# Designing a minibinder for a YgiT-type zinc finger protein

The target is a YgiT-type zinc finger domain-containing protein from Paenibacillaceae.

Target sequence: MQKTCECGHPMEIRLRKVIYARAVEVDNVPVYMCPHCRRISILPEIKEDLARLIRDLGLEPERNAIDFADVSEWAYLIAQATDESRMHEPIQQLIADRVDQLLDLMLLARSLEDVAWEAELRGRLSQITRPVLAS

Starting binder: NHEYKKLLRKYEVRFNSFAKRARELAKETGQEKEYNEGIDELEAQFDAALYIGKYGENTEEEQEILIEILMELVKKIFNLVAELLEIKKNQ

Modelled complex:
């Protein structure tokens, strides 16, 4: 994914900790960061996922720590792509691997007759297939 | 070897997903006191075997043994999920 800052320089993707309501630490939030002017913007791919998390936490949440990669499949994939052990893998291969993992888990959840877990896994799969289809 | 590393990743994803699901079900059914220690023990065993599989200097025969160990641990955590689902069904 590439984004150019208003100043004309290419932006870099960084994983940041975001503090919500002075109580909840949300780890591994992907942002664009300009190395020249230091502007930051949240990736459009994860905006809805972040908004949904904030909505679910409410206005006065208890103290907690949340790994955003557990909430957003796009954040999970971006964290994989920035990991040193996987730094050189194309994003398309990471997407394909994650689709295979989710399908495998869905079959196992179905064999257990775990309807709620199968539905959750189907939702996670739809998170990463919609942006690919739209592009 | 690429195939071996893919199997390690497959079992890692399966195990971690089942362990998370087991803890969720234990919480939902009020069974945390009965199940969390067992889940902790399986996680410790899995993490140790996975570490050896990832970072050890393993022969092909040792790699096959490690995959079998990881697979057996996945089966054990899968069975805990099945037990917890049965408890939930009866509540």
């Amino acid at each position: 994914m590439q984004k150019t800052c208003e100043c004309g320089h290419p932006m870099e993707i960084r994983l940041r900790k975001v503090i919500y309501a002075r109580a909840v630490e949300v780890d591994n939030v992907p942002v664009y960061m300009c190395p020249h002017c230091r502007r930051i913007s949240i990736l459009p791919e994860i905006k809805e996922d972040l908004a949904r998390l904030i909505r679910d936490l409410g206005l006065e949440p208890e103290r907690n720590a949340i790994d955003f990669a557990d909430v957003s499949e796009w954040a999970y994939l971006i964290a994989q792509a920035t990991d040193e052990s996987r730094m050189h893998e194309p994003i398309q291969q990471l997407i394909a691997d994650r689709v295979d993992q989710l399908l495998d888990l869905m079959l196992l959840a179905r064999s257990l007759e775990d309807v709620a877990w199968e539905a959750e896994l189907r939702g996670r799969l739809s998170q990463i297939t919609r942006p690919v289809l739209a592009s | 070897n690429h195939e071996y590393k893919k199997l390690l990743r497959k079992y890692e994803v399966r195990f971690n997903s089942f362990a998370k699901r087991a803890r969720e079900l234990a919480k939902e059914t009020g069974q945390e006191k009965e199940y969390n220690e067992g889940i902790d023990e399986l996680e410790a065993q899995f993490d140790a075997a996975l570490y050896i599989g990832k970072y050890g200097e393993n022969t092909e025969e040792e790699q096959e043994i490690l995959i079998e160990i990881l697979m057996e641990l996945v089966k054990k955590i899968f069975n805990l999920v099945a037990e917890l689902l049965e408890i939930k069904k009866n509540q």

Every structure and binding effect described here is a computational prediction, not a measurement.

## 1. S17T+F18E+L25W+L85M

What is the verdict on S17T+F18E+L25W+L85M? It is predicted to be very detrimental. In the starting binder, Phe18 on helix 1 lies against the target's Leu108 and Trp117, with Ser17 beside Leu105 and Trp117. The mutant cannot be placed reliably on the target. Burying a glutamate in this greasy patch is a plausible cause, though the other mutations may contribute.

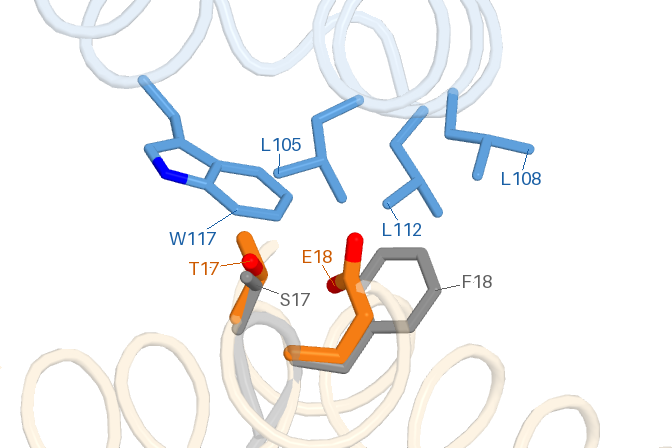
F18E and S17T, laid onto the earlier pose near Leu105, Leu108 and Trp117, with old side chains gray, new ones orange and target residues blue. In every panel, a dashed line is a polar contact in that particular model; the text counts only contacts that most of the models share.

## 2. K20V+A82W

How does binding shift, if at all, with K20V+A82W? The prediction shifts sharply downward, and no dependable binding mode emerges. The binder's Ala82, on helix 3, only grazes the target's Leu112, and tryptophan may be too bulky to fit there.

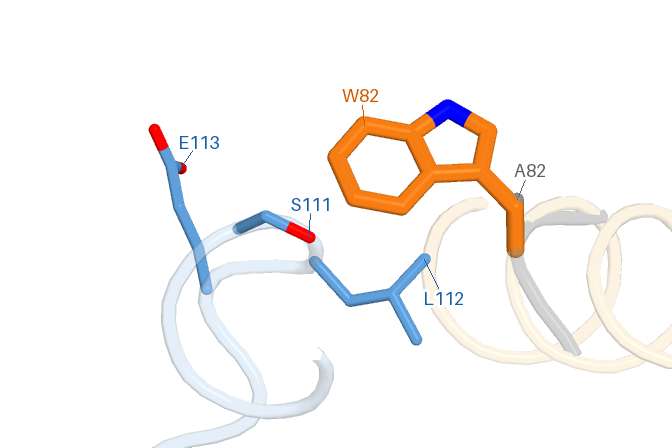
A82W, laid onto the earlier pose beside the target's Ser111, Leu112 and Glu113.

## 3. S17W+E62S

Does S17W+E62S lose or gain affinity? Neither, to any clear degree, in the prediction. The binder's Trp17 keeps serine's contacts and reaches on to the target's Leu121 and Arg124, while position 62 stays off the interface. The binder's Arg9 loses its hydrogen bond to the target's Gln80, which might offset the extra packing.

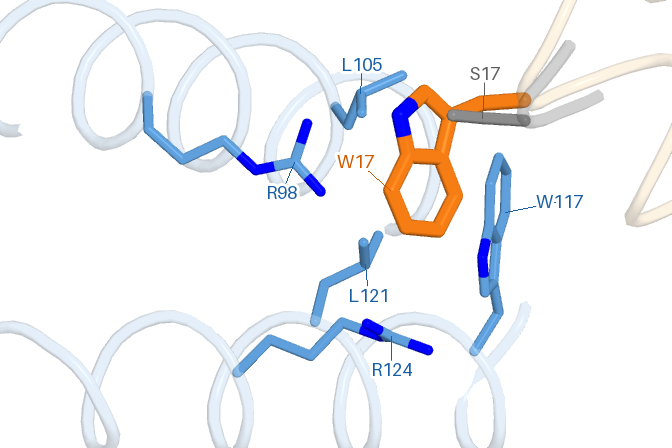
S17W among the target's Leu105, Trp117, Leu121 and Arg124.

## 4. K20E+A82S

Is K20E+A82S likely to harm binding? Yes, it is predicted to. The binder's Lys20 sits near the target's positive Arg124, so reversing its charge looks attractive, but Glu20 finds no lasting partner. Ser82 skims the target's Leu112 as alanine did. These contacts do not explain the loss.

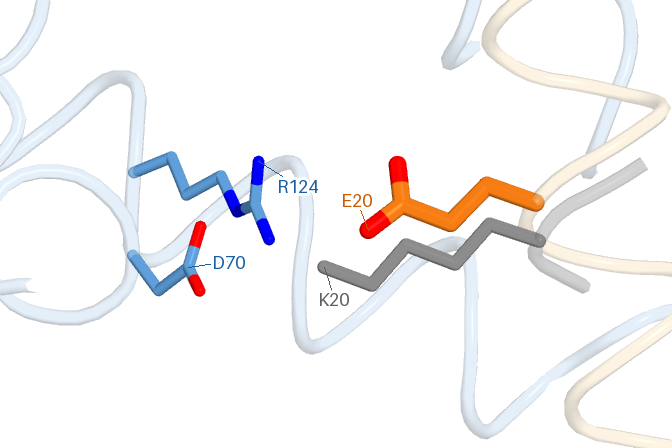
K20E with the target's Asp70 and Arg124.

## 5. L7K+D47N

Would L7K+D47N outcompete the starting binder? Yes, the prediction suggests it would, and it becomes the best design so far. Neither position, on helices 1 and 2, holds a contact with the target. The binder's Arg9, however, trades hydrogen bonds to the target's Tyr76 and Gln80 for a salt bridge with Glu84. Both mutations make the binder more positive, which may suit the acidic target surface.

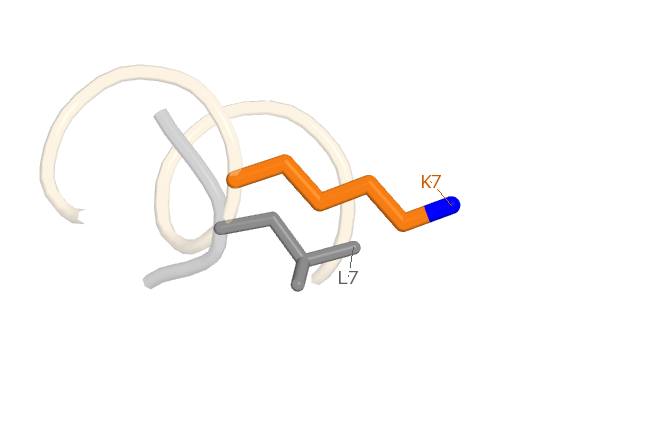
L7K, with no target residue close enough to be drawn.

## 6. K10R+V81I+A82V+L85Q

How does K10R+V81I+A82V+L85Q fare? The predicted effect is strongly detrimental. The binder's Val81 and Leu85 both rest against the target's Leu112. Ile81 only brushes it, and Gln85 leaves it, although it gains a hydrogen bond to the target's Asp114. The binder's Arg9 also loses its bridge to Glu84. A new polar bond may be poor payment for uncovering a leucine.

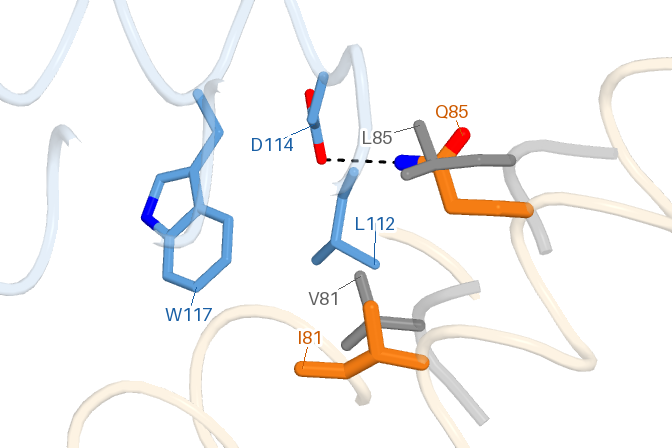
L85Q and V81I near the target's Leu112, Asp114 and Trp117.

## 7. R14F+K20G+F78L+K89Y

Which way does binding move with R14F+K20G+F78L+K89Y? Steeply downward in the prediction, leaving the complex without a trustworthy arrangement. The mutant gives up the salt bridges from the binder's Arg14 and Lys20 to the target's Asp104 and Asp70, and shrinks Phe78, which covers the target's Leu112. Any of these could matter.

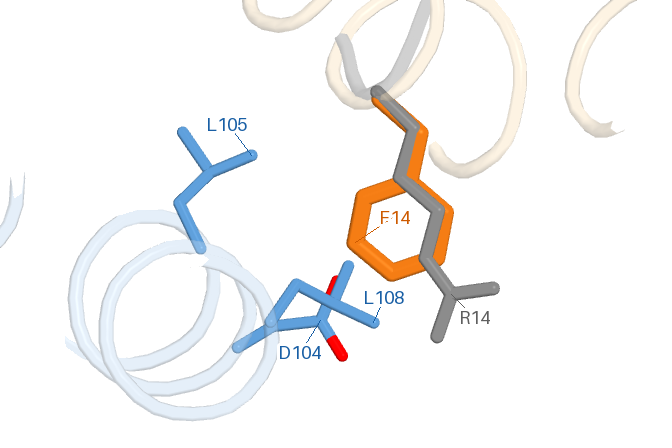
R14F, laid onto the earlier pose by the target's Asp104, Leu105 and Leu108.

## 8. S17W+E72D

Is affinity gained or lost with S17W+E72D? It is predicted to be lost. The binder's Trp17 again extends to the target's Leu121 and Arg124, Asp72 stays off the interface, and Arg9 lets go of the target's Glu84. A wider footprint at position 17 does not guarantee a better design.

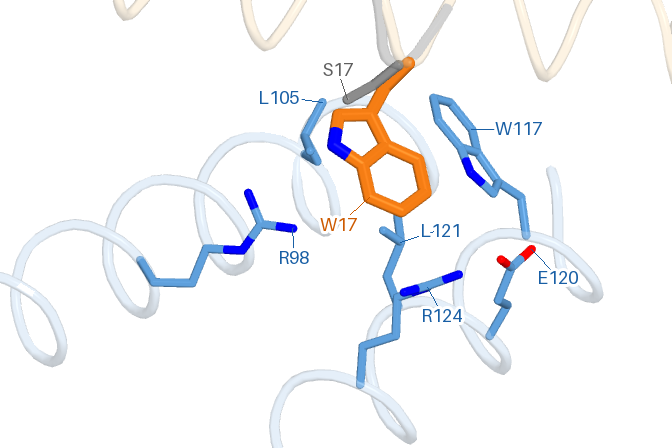
S17W with the target's Leu105, Trp117, Leu121 and Arg124.

## 9. S17F+L25V+L85K+K89N

Should we expect S17F+L25V+L85K+K89N to hurt binding? Yes, the prediction is far worse. The binder's Phe17 spreads over the target's Arg98, Leu105, Leu121 and Arg124, but Lys85 loses leucine's contact with Leu112. Val25 and Asn89 drop light contacts with the target's Asp114 and Glu113. As in mutant 6, a polar side chain at 85 is a suspect.

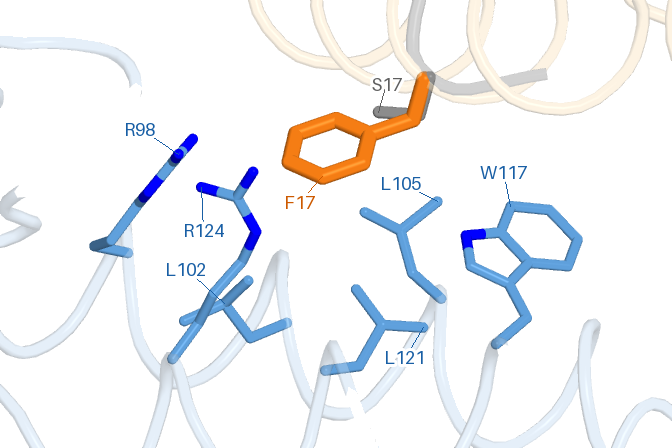
S17F among the target's Arg98, Leu105, Leu121 and Arg124.

## 10. F18W+F78L

Would F18W+F78L outcompete the best design so far? No, it is predicted to lose by a wide margin. The binder's Trp18 adds the target's Leu105, Ala109 and Leu112 to its contacts, but Leu78 hardly reaches Leu112, and Ser17 comes away from the target's Trp117. The larger ring may crowd its neighbors, or the smaller Leu78 may leave a gap.

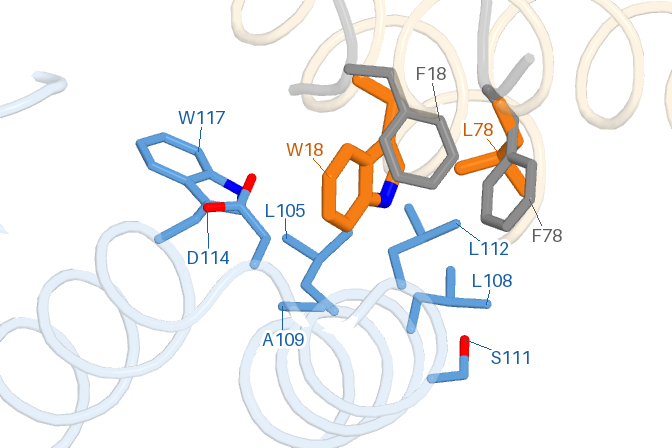
F18W and F78L around the target's Leu105, Leu108, Leu112 and Trp117.

## 11. R14V+A82V

What is the verdict on R14V+A82V? Detrimental, by prediction. The binder's Arg14 does two jobs: its charged tip pairs with the target's Asp104 while the side chain also lies along Leu108. Valine does neither, and merely grazes Leu105. Val82 makes the same faint contact as alanine, so position 14 is the likelier cause.

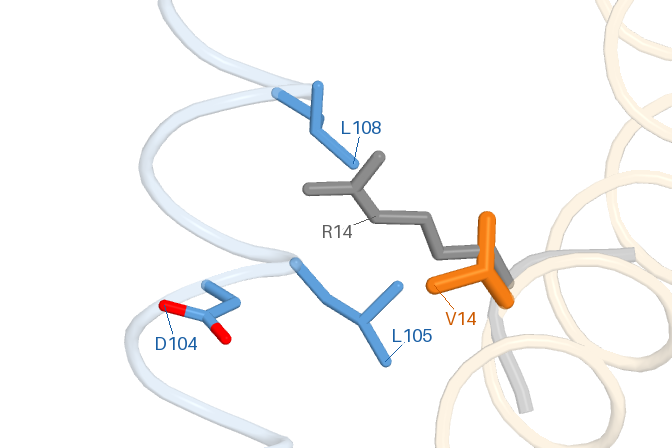
R14V beside the target's Asp104, Leu105 and Leu108.

## 12. R9S+K10G

Does binding shift with R9S+K10G? It shifts far downward in the prediction. The binder's Arg9 forms salt bridges with the target's Glu84 and Asp97, whereas the short Ser9 only brushes Gln101. Gly10 loses a light touch on the target's Asp104 and, being flexible, may also loosen helix 1.

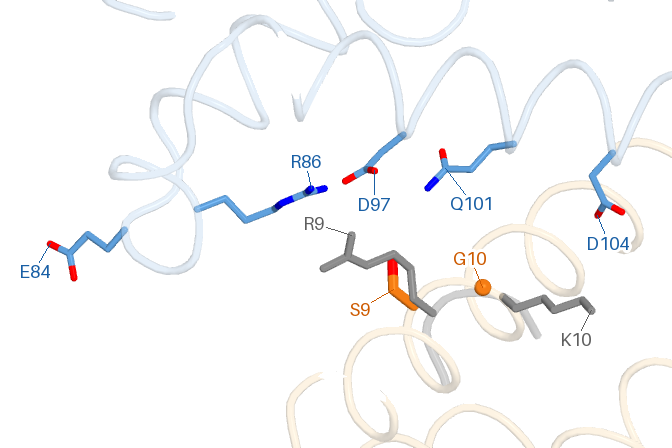
R9S and K10G facing the target's Glu84, Asp97, Gln101 and Asp104.

## 13. S17W+F18L+I65K+K75P

Does S17W+F18L+I65K+K75P lose or gain affinity? It is predicted to gain, and becomes the best design so far. The binder's Trp17 reaches the target's Leu121 and Arg124, while Leu18 keeps phenylalanine's contacts with Leu108 and Trp117. The binder's Val13 and Phe78 newly meet Leu105 and Leu108, respectively, and Arg9 swaps the target's Glu84 for Tyr76.

Since S17W brought no gain in mutants 3 and 8, a smaller neighbor at 18 may help the ring settle. Lys65 and Pro75 lie off the interface but could act through charge or helix shape.

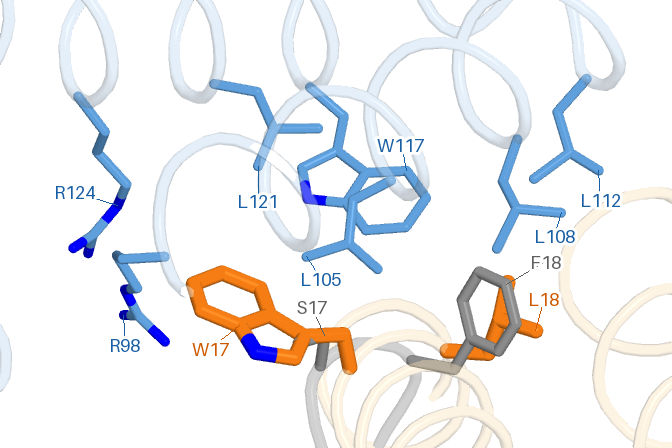
S17W and F18L against the target's Leu105, Leu108, Trp117, Leu121 and Arg124.

## 14. W17F+L18I+A48K+M71E

Is W17F+L18I+A48K+M71E likely to be harmful? No, it is predicted to be beneficial, and it takes over as the best design so far. The binder's Phe17 gives up the target's Trp117 for Arg98, keeping Leu105, Leu121 and Arg124. An aromatic ring suits this mix of leucines and long arginine side chains. Ile18 touches the target only lightly, and Lys48 and Glu71 make no lasting contact, so the contacts leave the source of the gain unclear.

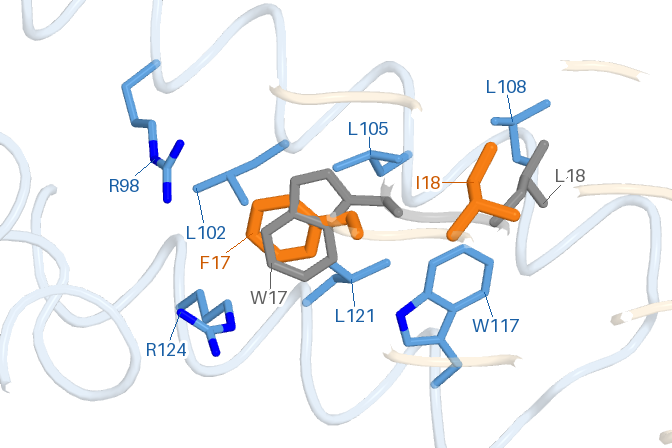
W17F and L18I near the target's Arg98, Leu105, Leu108, Trp117, Leu121 and Arg124.

## 15. R14H+F17N

Could R14H+F17N outcompete the best design so far? No, it is expected to fall far behind. The binder's His14 loses the salt bridge to the target's Asp104 and the packing against Leu108. The small, polar Asn17 keeps only Leu105 of the ring's partners. Both losses probably contribute.

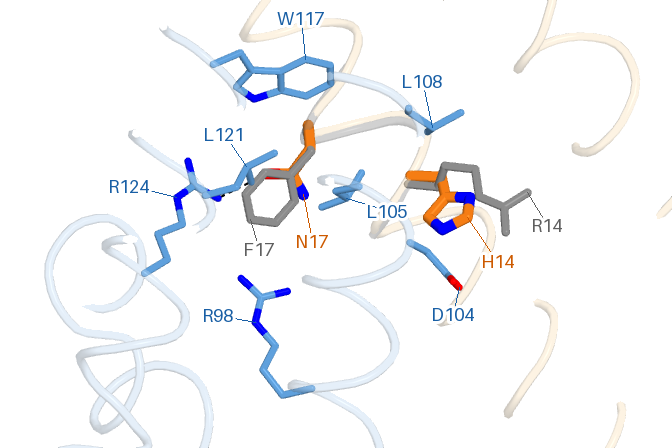
F17N and R14H with the target's Arg98, Asp104, Leu105, Leu108, Leu121 and Arg124.

## 16. R9Y+R14L+K20A+R21Y

What should we make of R9Y+R14L+K20A+R21Y? It is predicted to be severely detrimental, with no credible placement on the target. Helix 1 sheds positive charge throughout, including the Arg14 bridge to the target's Asp104 and the Arg21 bridge to Asp114. Tyrosine might replace Arg21's packing against the target's Trp117, but cannot supply its charge.

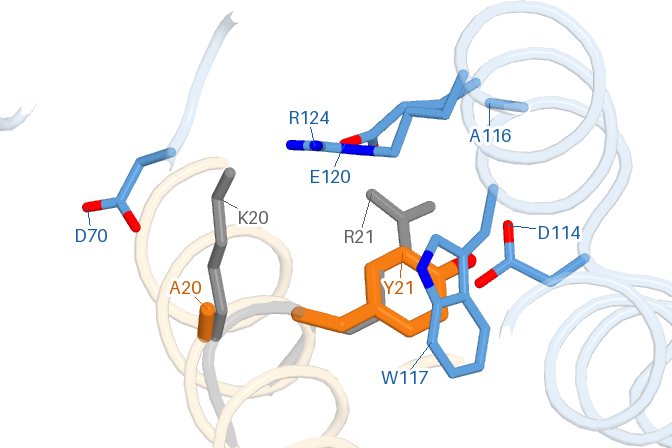
R21Y and K20A, laid onto the earlier pose near the target's Asp114, Trp117 and Arg124.

## 17. R21I+E24D+F78K+L85M

Where does R21I+E24D+F78K+L85M move binding? Far downward, the prediction says, and the binder's position becomes uncertain. Ile21 cannot form a salt bridge with the target's Asp114, and Lys78 puts a charge where phenylalanine covered the target's Leu108 and Leu112. These look more disruptive than the conservative changes at 24 and 85, though none is tested alone.

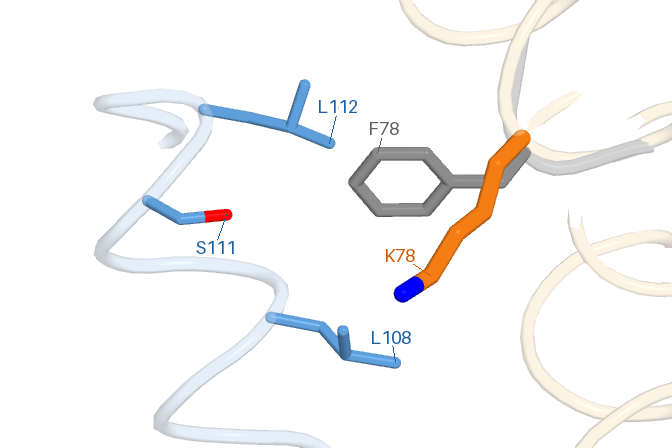
F78K, laid onto the earlier pose by the target's Leu108, Ser111 and Leu112.

## 18. F17S+I18L

Does F17S+I18L gain or lose affinity? It loses predicted affinity. The binder's Leu18 sits more firmly against the target's Leu108 and Trp117 than isoleucine did, but Ser17 falls short of Arg98, Leu121 and Arg124. Leu18 was part of an earlier improvement, so losing the ring is the likelier cause.

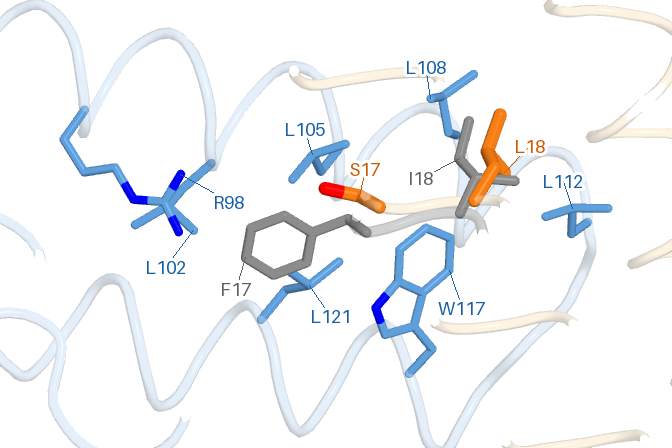
F17S and I18L among the target's Arg98, Leu105, Leu108, Trp117 and Leu121.

## What this target wants from a binder

The best design overall is mutant 14, which is predicted to bind far better than the start, with a confidently modelled interface. It carries L7K+S17F+F18I+D47N+A48K+I65K+M71E+K75P.

Final binder: NHEYKKKLRKYEVRFNFIAKRARELAKETGQEKEYNEGIDELEAQFNKALYIGKYGENTEEEQEKLIEILEELVPKIFNLVAELLEIKKNQ

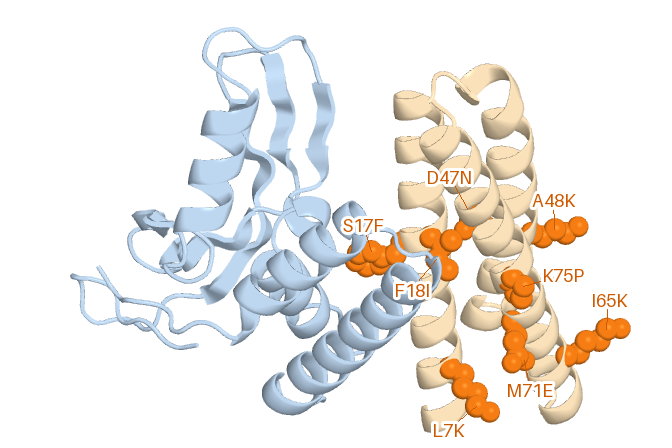
The final complex, with the target pale blue, the binder pale orange and side chains that differ from the start as orange spheres.

The predictions favor a binder whose helices 1 and 3 cover the target's hydrophobic patch of Leu105, Leu108, Leu112, Trp117 and Leu121. On helix 1, they favor an aromatic ring at binder position 17 together with leucine or isoleucine at 18; the ring brought no gain in mutants that kept Phe18. On helix 3, they favor keeping Phe78, Val81 and Leu85 against the target's Leu112, with a small alanine at 82.

Around that patch, they favor long, positive side chains: Arg14 for the target's Asp104 and Arg21 for Asp114. Mutants that replace the binder's Arg9, Lys20 or Lys89 also fare worse, although the partners of those residues vary between models.

The changes to avoid appear to be removing those charges, placing polar or charged groups at 18, 78 or 85, and adding bulk at 18 or 82. Every mutant combines mutations, so these preferences are inferences, and every improvement includes changes away from the interface whose contribution remains unresolved.